The target is a bacterial Ig-like domain-containing protein from Suttonella ornithocola.

Target sequence: MRPKVSIKDGGDNALNPTDLDSGKATAEISIPANTKAGDSLVVSTPDGEQTIPVTQEMIDAGKTEVSFTPKADGENNEVTAYVKDPAGNESAKGKTPRPAKQVTAQLQ

Starting nanobody, numbered sequentially along the chain: QVQLQESGGGLVQPGGSLRLSCAASGDISGLLVVGWYRQSPGKQRELVATIESNGNTYHVYSVKGRFTISRENAKNAWYLQMNSLKPEDTGVYYCHAYSTRYGNSWGQGTQVTVSS

Predicted starting complex, target first:
């Protein structure tokens, strides 16, 4: 089972200034139903890879959010995630269905 | 950013106890989960224990019943009480914090050595 990943972009695959919080974009990552405390969530964003301990709050909510600094205007932003158990077994990777691009200039 | 500082490591005999402390500073308002990892020589860093902002704790099986994580919100600090220490508990212990905004933050590590 793989996490599902989406970037909060209002559904248009464009990161407008209104989609950002102080220059940060947000991704939502689903927590697969078979995930347990002691597992890790491994997330890759434009900021790099990080390993996050899975909390009971994440399991109960079925999801968590991560923030990242979007790439330069016109570049694609992808987020991927997978779950790793304490024995090192990895789930399949989930990733954003479509990369999102930062849009800093808008038509008048 | 979040800065973390460990203290309390050292050399102890099997069966002994140590208490690790972590002090956090910087922008600490958004920490979702904090805890401790450890790394034995030649091994990857592994989770030891976590405590969530709501107080829920998790301890890995190998330390459950011997180690207790706690958090003192007024001091922005968390602790690992380590009892009944065994040689396999030897390693460098890192305090850890995660926030959605800043990601993972790590301390510099403190050595714990359990040896007769």
């Amino acid at each position: 089972m793989r996490p599902k990943v989406s970037i909060k972009d209002g559904g248009d695959n464009a990161l407008n200034p209104t989609d950002l919080d102080s220059g940060k974009a947000t991704a939502e990552i689903s927590i697969p139903a078979n995930t347990k405390a002691g597992d890790s969530l491994v997330v890759s964003t434009p900021d790099g890879e990080q390993t996050i301990p899975v909390t009971q709050e994440m399991i109960d909510a079925g999801k968590t959010e991560v923030s990242f600094t979007p790439k330069a205007d016109g570049e694609n932003n992808e987020v991927t995630a997978y779950v790793k158990d304490p024995a090192g077994n990895e789930s399949a990777k989930g990733k954003t269905p479509r990369p999102a691009k930062q849009v800093t200039a808008q038509l008048q | 950013q979040v800065q973390l500082q460990e203290s309390g490591g050292g050399l102890v005999q099997p069966g002994g106890s140590l208490r690790l402390s972590c002090a956090a500073s910087g922008d600490i308002s958004g920490l979702l989960v904090v805890g401790w990892y450890r790394q034995s020589p030649g091994k990857q860093r592994e989770l030891v224990a976590t405590i969530e902002s709501n107080g829920n704790t998790y301890h890995v099986y190998s330390v459950k019943g011997r180690f207790t994580i706690s958090r003192e919100n007024a001091k922005n600090a968390w602790y690992l009480q380590m009892n009944s220490l065994k040689p396999e508990d030897t390693g460098v212990y890192y305090c850890h914090a995660y926030s959605t905004r800043y990601g993972n933050s790590w301390g510099q590590g403190t050595q714990v050595t359990v040896s007769s």

All structures and outcomes here are model predictions, and none comes from an experiment.

Problem: R101, in the binder's CDR3, only grazes target D21, S22, K24 and S67. What does R101I do?

Solution: The mutant ranks lower, so the starting design remains the template on which mutations are made. I101 finds no lasting partner, and binder T100 loses its packing against target E65. This polar patch probably suits arginine better than a hydrophobic side chain.

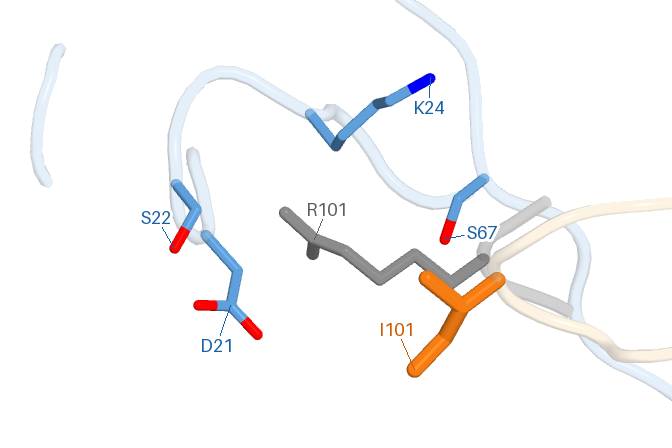
R101I near target D21, S22, K24 and S67, with the old side chain gray, the new one orange and target residues blue. Dashes in these pictures mark polar contacts in a single prediction; the text counts only contacts that most of the models share.

Problem: Binder G103, also in CDR3, brushes target Q50. How does G103H fare?

Solution: It is predicted to be strongly deleterious. No reliable binding pose emerges, perhaps because the loop needs glycine's small size or backbone freedom.

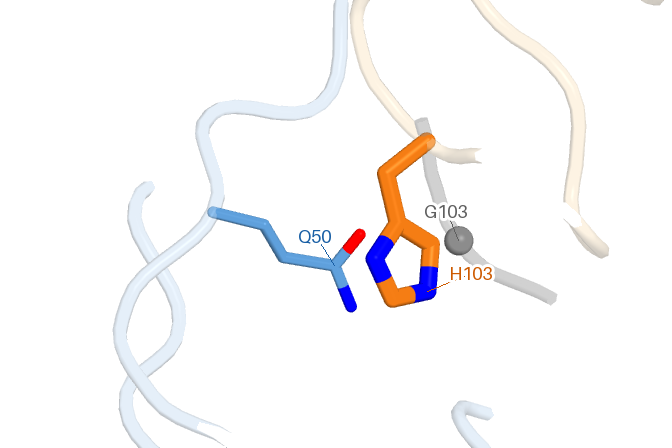
G103H beside target Q50.

Problem: N104 in CDR3 hydrogen-bonds to the backbone of target T51. What follows from N104D, which keeps the shape but adds a charge?

Solution: Predicted affinity decreases sharply, and the binder cannot be placed with confidence. Asparagine may donate a hydrogen bond here, which aspartate's side chain cannot do.

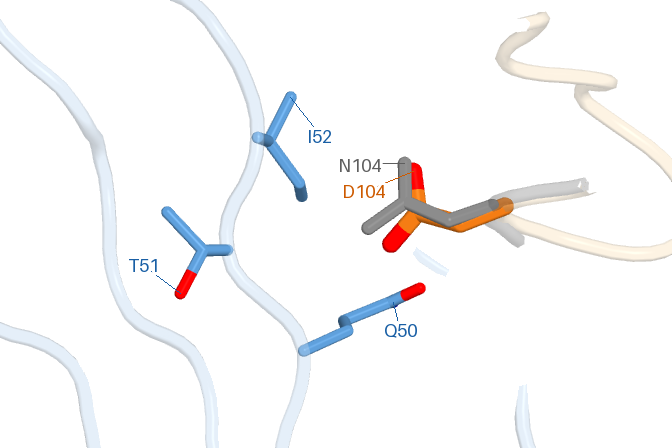
N104D laid onto the template's pose, with target Q50, T51 and I52.

Problem: N54 in the binder's CDR2 has no consistent contact with the target. Does N54S matter?

Solution: The mutation is predicted to be beneficial and enters the template. Serine makes no consistent contact either, so the contacts do not explain the gain.

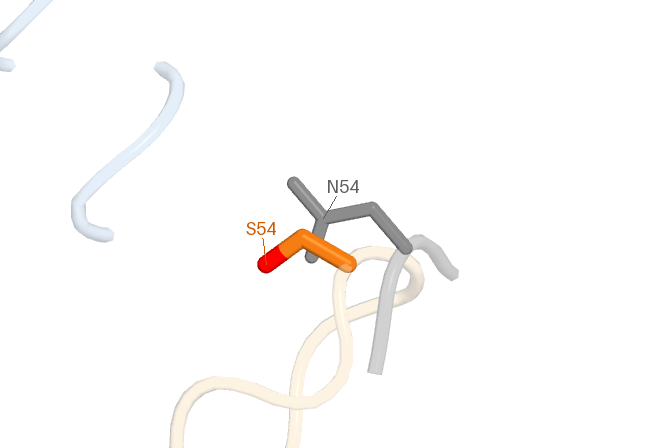
N54S, with no target residue close enough to draw.

Problem: H96, at the base of CDR3, rests against target P53. What is the effect of H96I?

Solution: The mutant is expected to be a weaker binder and is set aside. I96 leaves P53 and only skims target T51. Binder L47 and Y98 gain packing against target G38 and M58, respectively, but this apparently cannot replace the histidine ring's fit against proline.

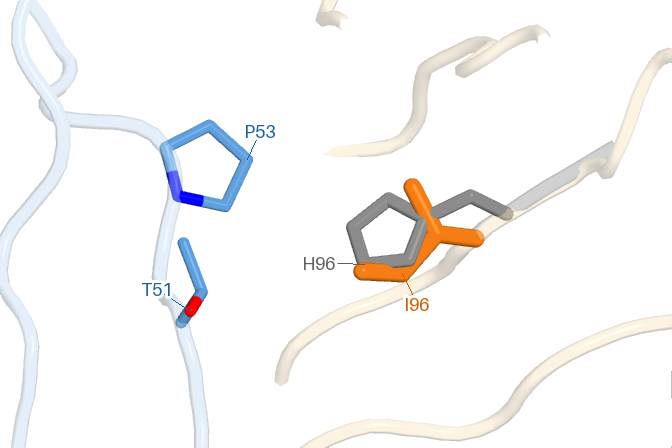
H96I with target T51 and P53.

Problem: E52 in CDR2 lies against target T55 and Q56 and hydrogen-bonds to the backbone of Q56 and E57, close to E57's negative charge. What happens with the charge reversal E52R?

Solution: It ranks far lower, and no dependable pose is found. Glutamate's fit and backbone hydrogen bonds likely matter more than the nearby repulsion, and arginine's side chain cannot serve as an acceptor.

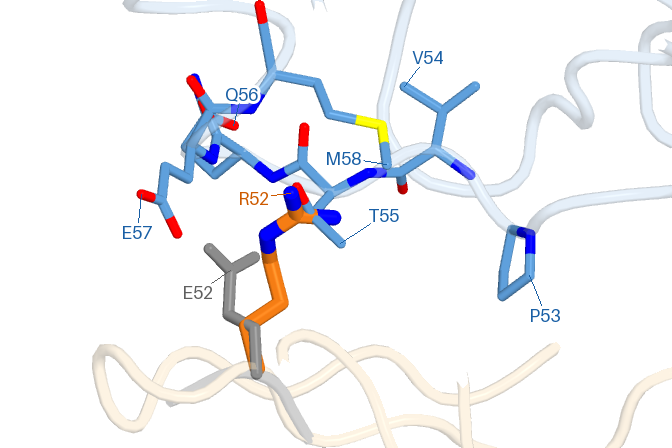
E52R laid onto the template's pose, with target residues P53 through M58.

Problem: The template still has N104 bonded to the backbone of target T51. How does a positive charge, N104K, compare?

Solution: It is predicted to diminish binding greatly, leaving the pose uncertain. Lysine can donate hydrogen bonds but is longer and charged. Taken with the aspartate result, this suggests that the site prefers a short, neutral amide.

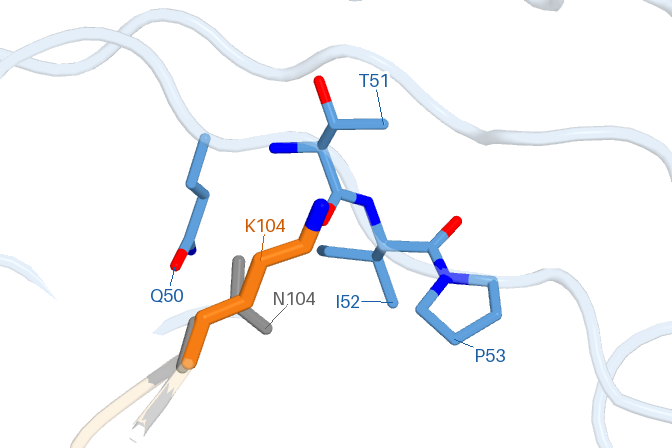
N104K laid onto the template's pose, with target Q50, T51, I52 and P53.

Problem: Y98 in CDR3 leans on target I52. What does the larger ring of Y98W do?

Solution: Predicted affinity increases, and W98 joins S54 in the template. Tryptophan covers target I52 and M58 and hydrogen-bonds to Q50. Nearby, binder T100 gains a backbone hydrogen bond with target S67, while binder R101 bonds to the backbone of target D21 and rests against K24. The indole plausibly suits a hydrophobic patch with a polar rim, and may settle the rest of the loop.

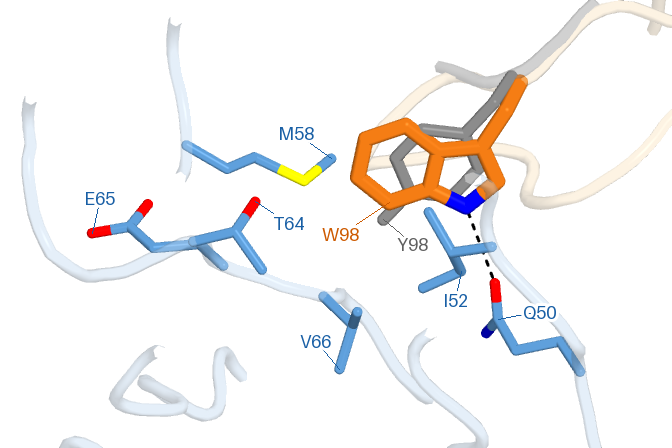
Y98W among target Q50, I52, M58, T64, E65 and V66.

Problem: T100 in CDR3 touches E65 on a target strand and pairs backbone to backbone with S67. How does T100I rank?

Solution: It ranks higher and becomes the template. Isoleucine keeps those interactions and also reaches target V66. Like threonine, it is beta-branched and suits an extended backbone, so the gain probably comes from its added nonpolar surface. Binder R101 loses its packing against target K24, apparently a tolerable cost.

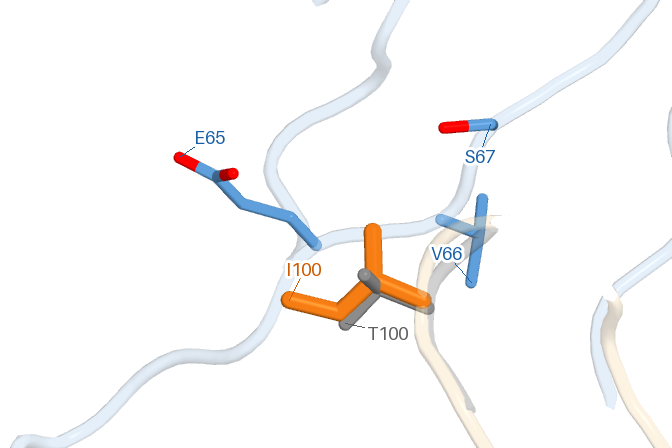
T100I alongside target E65, V66 and S67.

Problem: Binder W98 engages target Q50, I52 and M58. With I100 in place, what comes of the reversion W98Y?

Solution: A weaker binder is expected, so tryptophan stays. Tyrosine keeps target I52 and bonds to the backbone of E65, but gives up Q50 and M58. The hydrogen bonds from binder I100 and R101 to target S67 and D21 also disappear, supporting the idea that W98 helps position the loop.

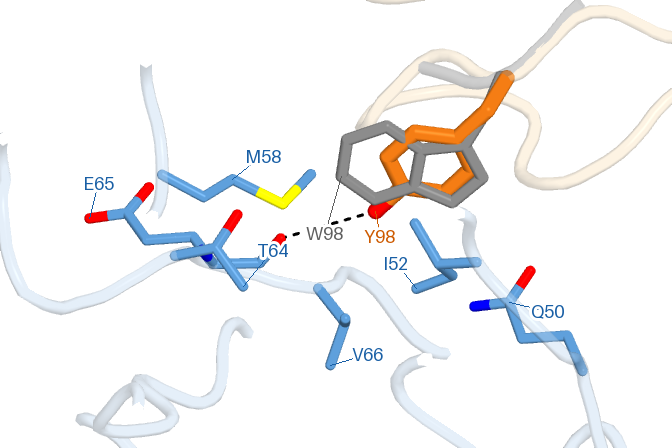
W98Y among target Q50, I52, M58, T64, E65 and V66.

Problem: Binder G103 still makes only glancing contact with target Q50. What does G103D bring?

Solution: A large decrease in predicted affinity. Aspartate finds no stable partner, binder H96 comes off target P53, and binder I100 and R101 lose their hydrogen bonds to target S67 and D21. As with histidine, adding a side chain here probably distorts CDR3.

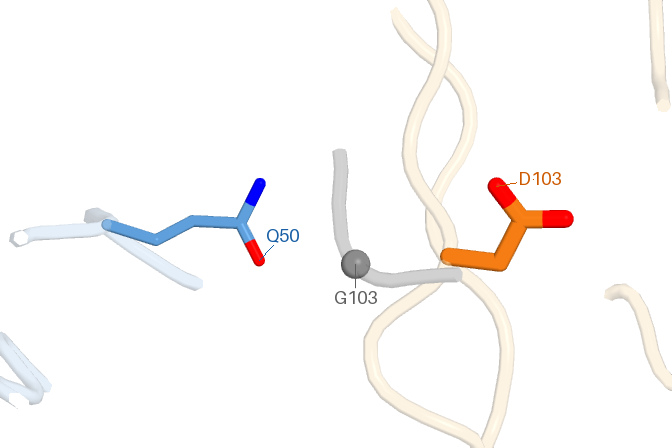
G103D beside target Q50.

Problem: N56 in the binder's CDR2 is just within reach of the target's Q56. How does N56P turn out?

Solution: The mutation is predicted to be neutral, and the template keeps asparagine. Proline sits more fully against target Q56, but that contact seems to add little overall.

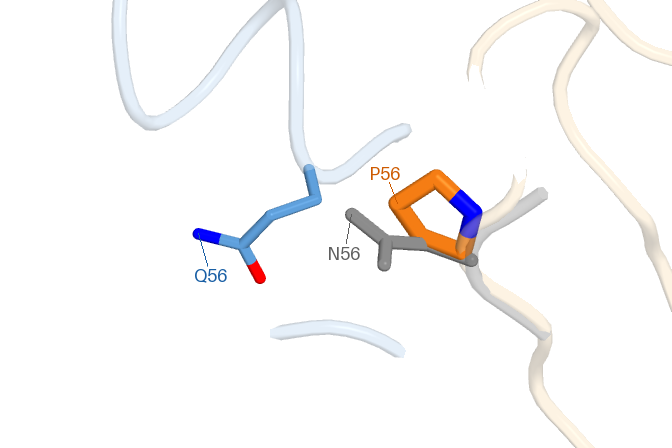
N56P beside target Q56.

Problem: Binder R101 now hydrogen-bonds to the backbone of D21, in a target loop. What should we expect from R101W?

Solution: The mutant ranks far lower and has no convincing pose. Both isoleucine and tryptophan fall short here, which points to a need for arginine's flexible reach and charged, hydrogen-bonding tip.

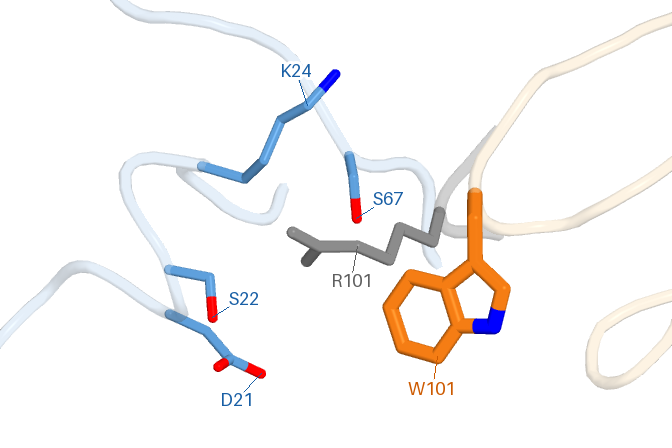
R101W near target D21, S22, K24 and S67.

Problem: T50 in the binder's CDR2 sits against target P53. What does T50I change?

Solution: It is predicted to be deleterious, so threonine stays. Isoleucine retains P53 and adds target T55, so the contacts do not account for the decline. The same substitution that is favored at binder position 100 is disfavored here.

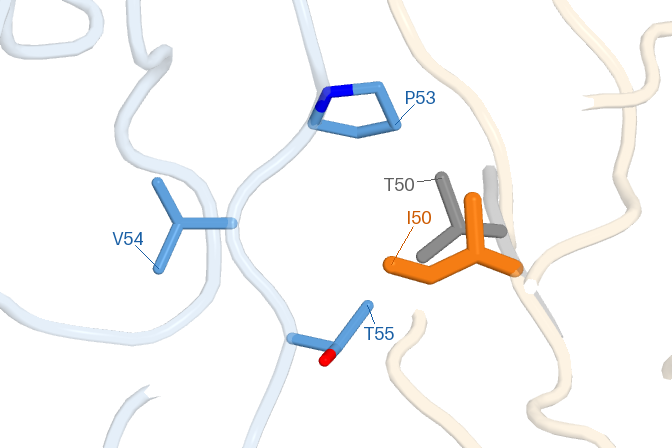
T50I with target P53, V54 and T55.

Problem: Y58 in CDR2 lies over the target loop residues A37 and G38. How does Y58W compare?

Solution: Predicted affinity is essentially unchanged, and the template keeps tyrosine. Tryptophan preserves the packing and adds a hydrogen bond to the backbone of target A37, while binder R101 loses its bond to target D21. The gain and loss may cancel.

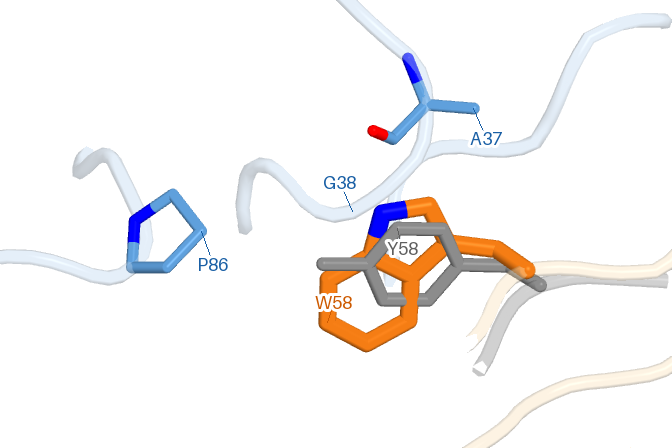
Y58W with target A37, G38 and P86.

Problem: Binder E52 touches target T55 and Q56 and bonds to the backbone of Q56 and E57, at the start of a short helix. What if E52I removes its charge?

Solution: The mutant is expected to be a much weaker binder, and its placement is unresolved. Like arginine, isoleucine removes the repulsion with target E57 but offers no side-chain acceptor. The exposed backbone NH groups at the start of a helix commonly welcome a carboxylate, which could explain both results.

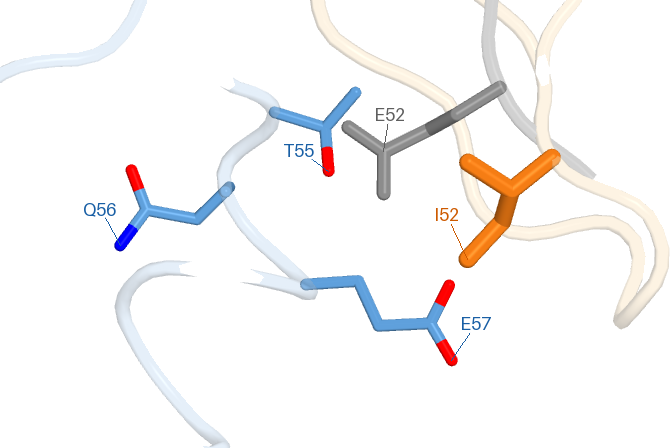
E52I laid onto the template's pose, with target T55, Q56 and E57.

The best design carries N54S, Y98W and T100I. It ranks far higher than the starting nanobody, and its interface is predicted with confidence.

Final sequence: QVQLQESGGGLVQPGGSLRLSCAASGDISGLLVVGWYRQSPGKQRELVATIESSGNTYHVYSVKGRFTISRENAKNAWYLQMNSLKPEDTGVYYCHAWSIRYGNSWGQGTQVTVSS

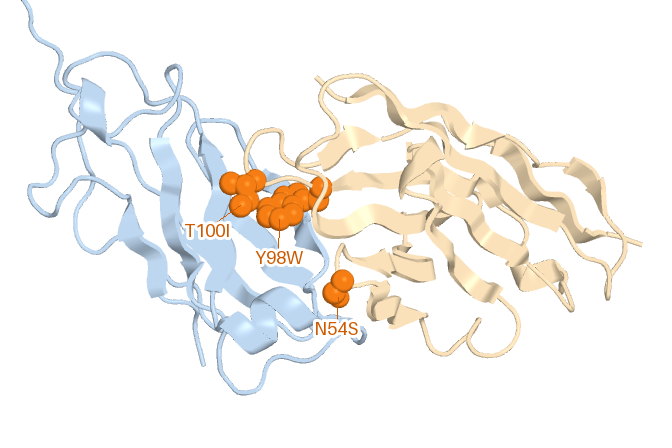
The whole final complex, with the target pale blue, the binder pale orange and the side chains changed by N54S, Y98W and T100I as orange spheres.

What, then, does this target want from a binder? The predictions favor a CDR3 that combines hydrophobic packing with hydrogen bonds to the target's backbone. Tryptophan at 98 spans target Q50, I52 and M58, while isoleucine at 100 lies along target E65 and V66 and pairs with the backbone of S67. Around them, the preferred residues are histidine at 96 against target P53, arginine at 101 reaching target D21, glycine at 103, and asparagine at 104 bonded to target T51.

In CDR2, the predictions favor glutamate at 52 by the target helix, threonine at 50 against target P53, and either tyrosine or tryptophan at 58 over target A37 and G38. Serine is preferred to asparagine at 54 for no evident reason. Binder V33 in CDR1 also touches target P53 and T55, though it is untested.

The predictions most strongly disfavor replacing binder E52, adding a side chain at G103, putting a charge at N104 or placing a bulky aromatic at R101. They also caution against judging by added contact alone, since extra packing at binder positions 50 and 56 brings no predicted gain.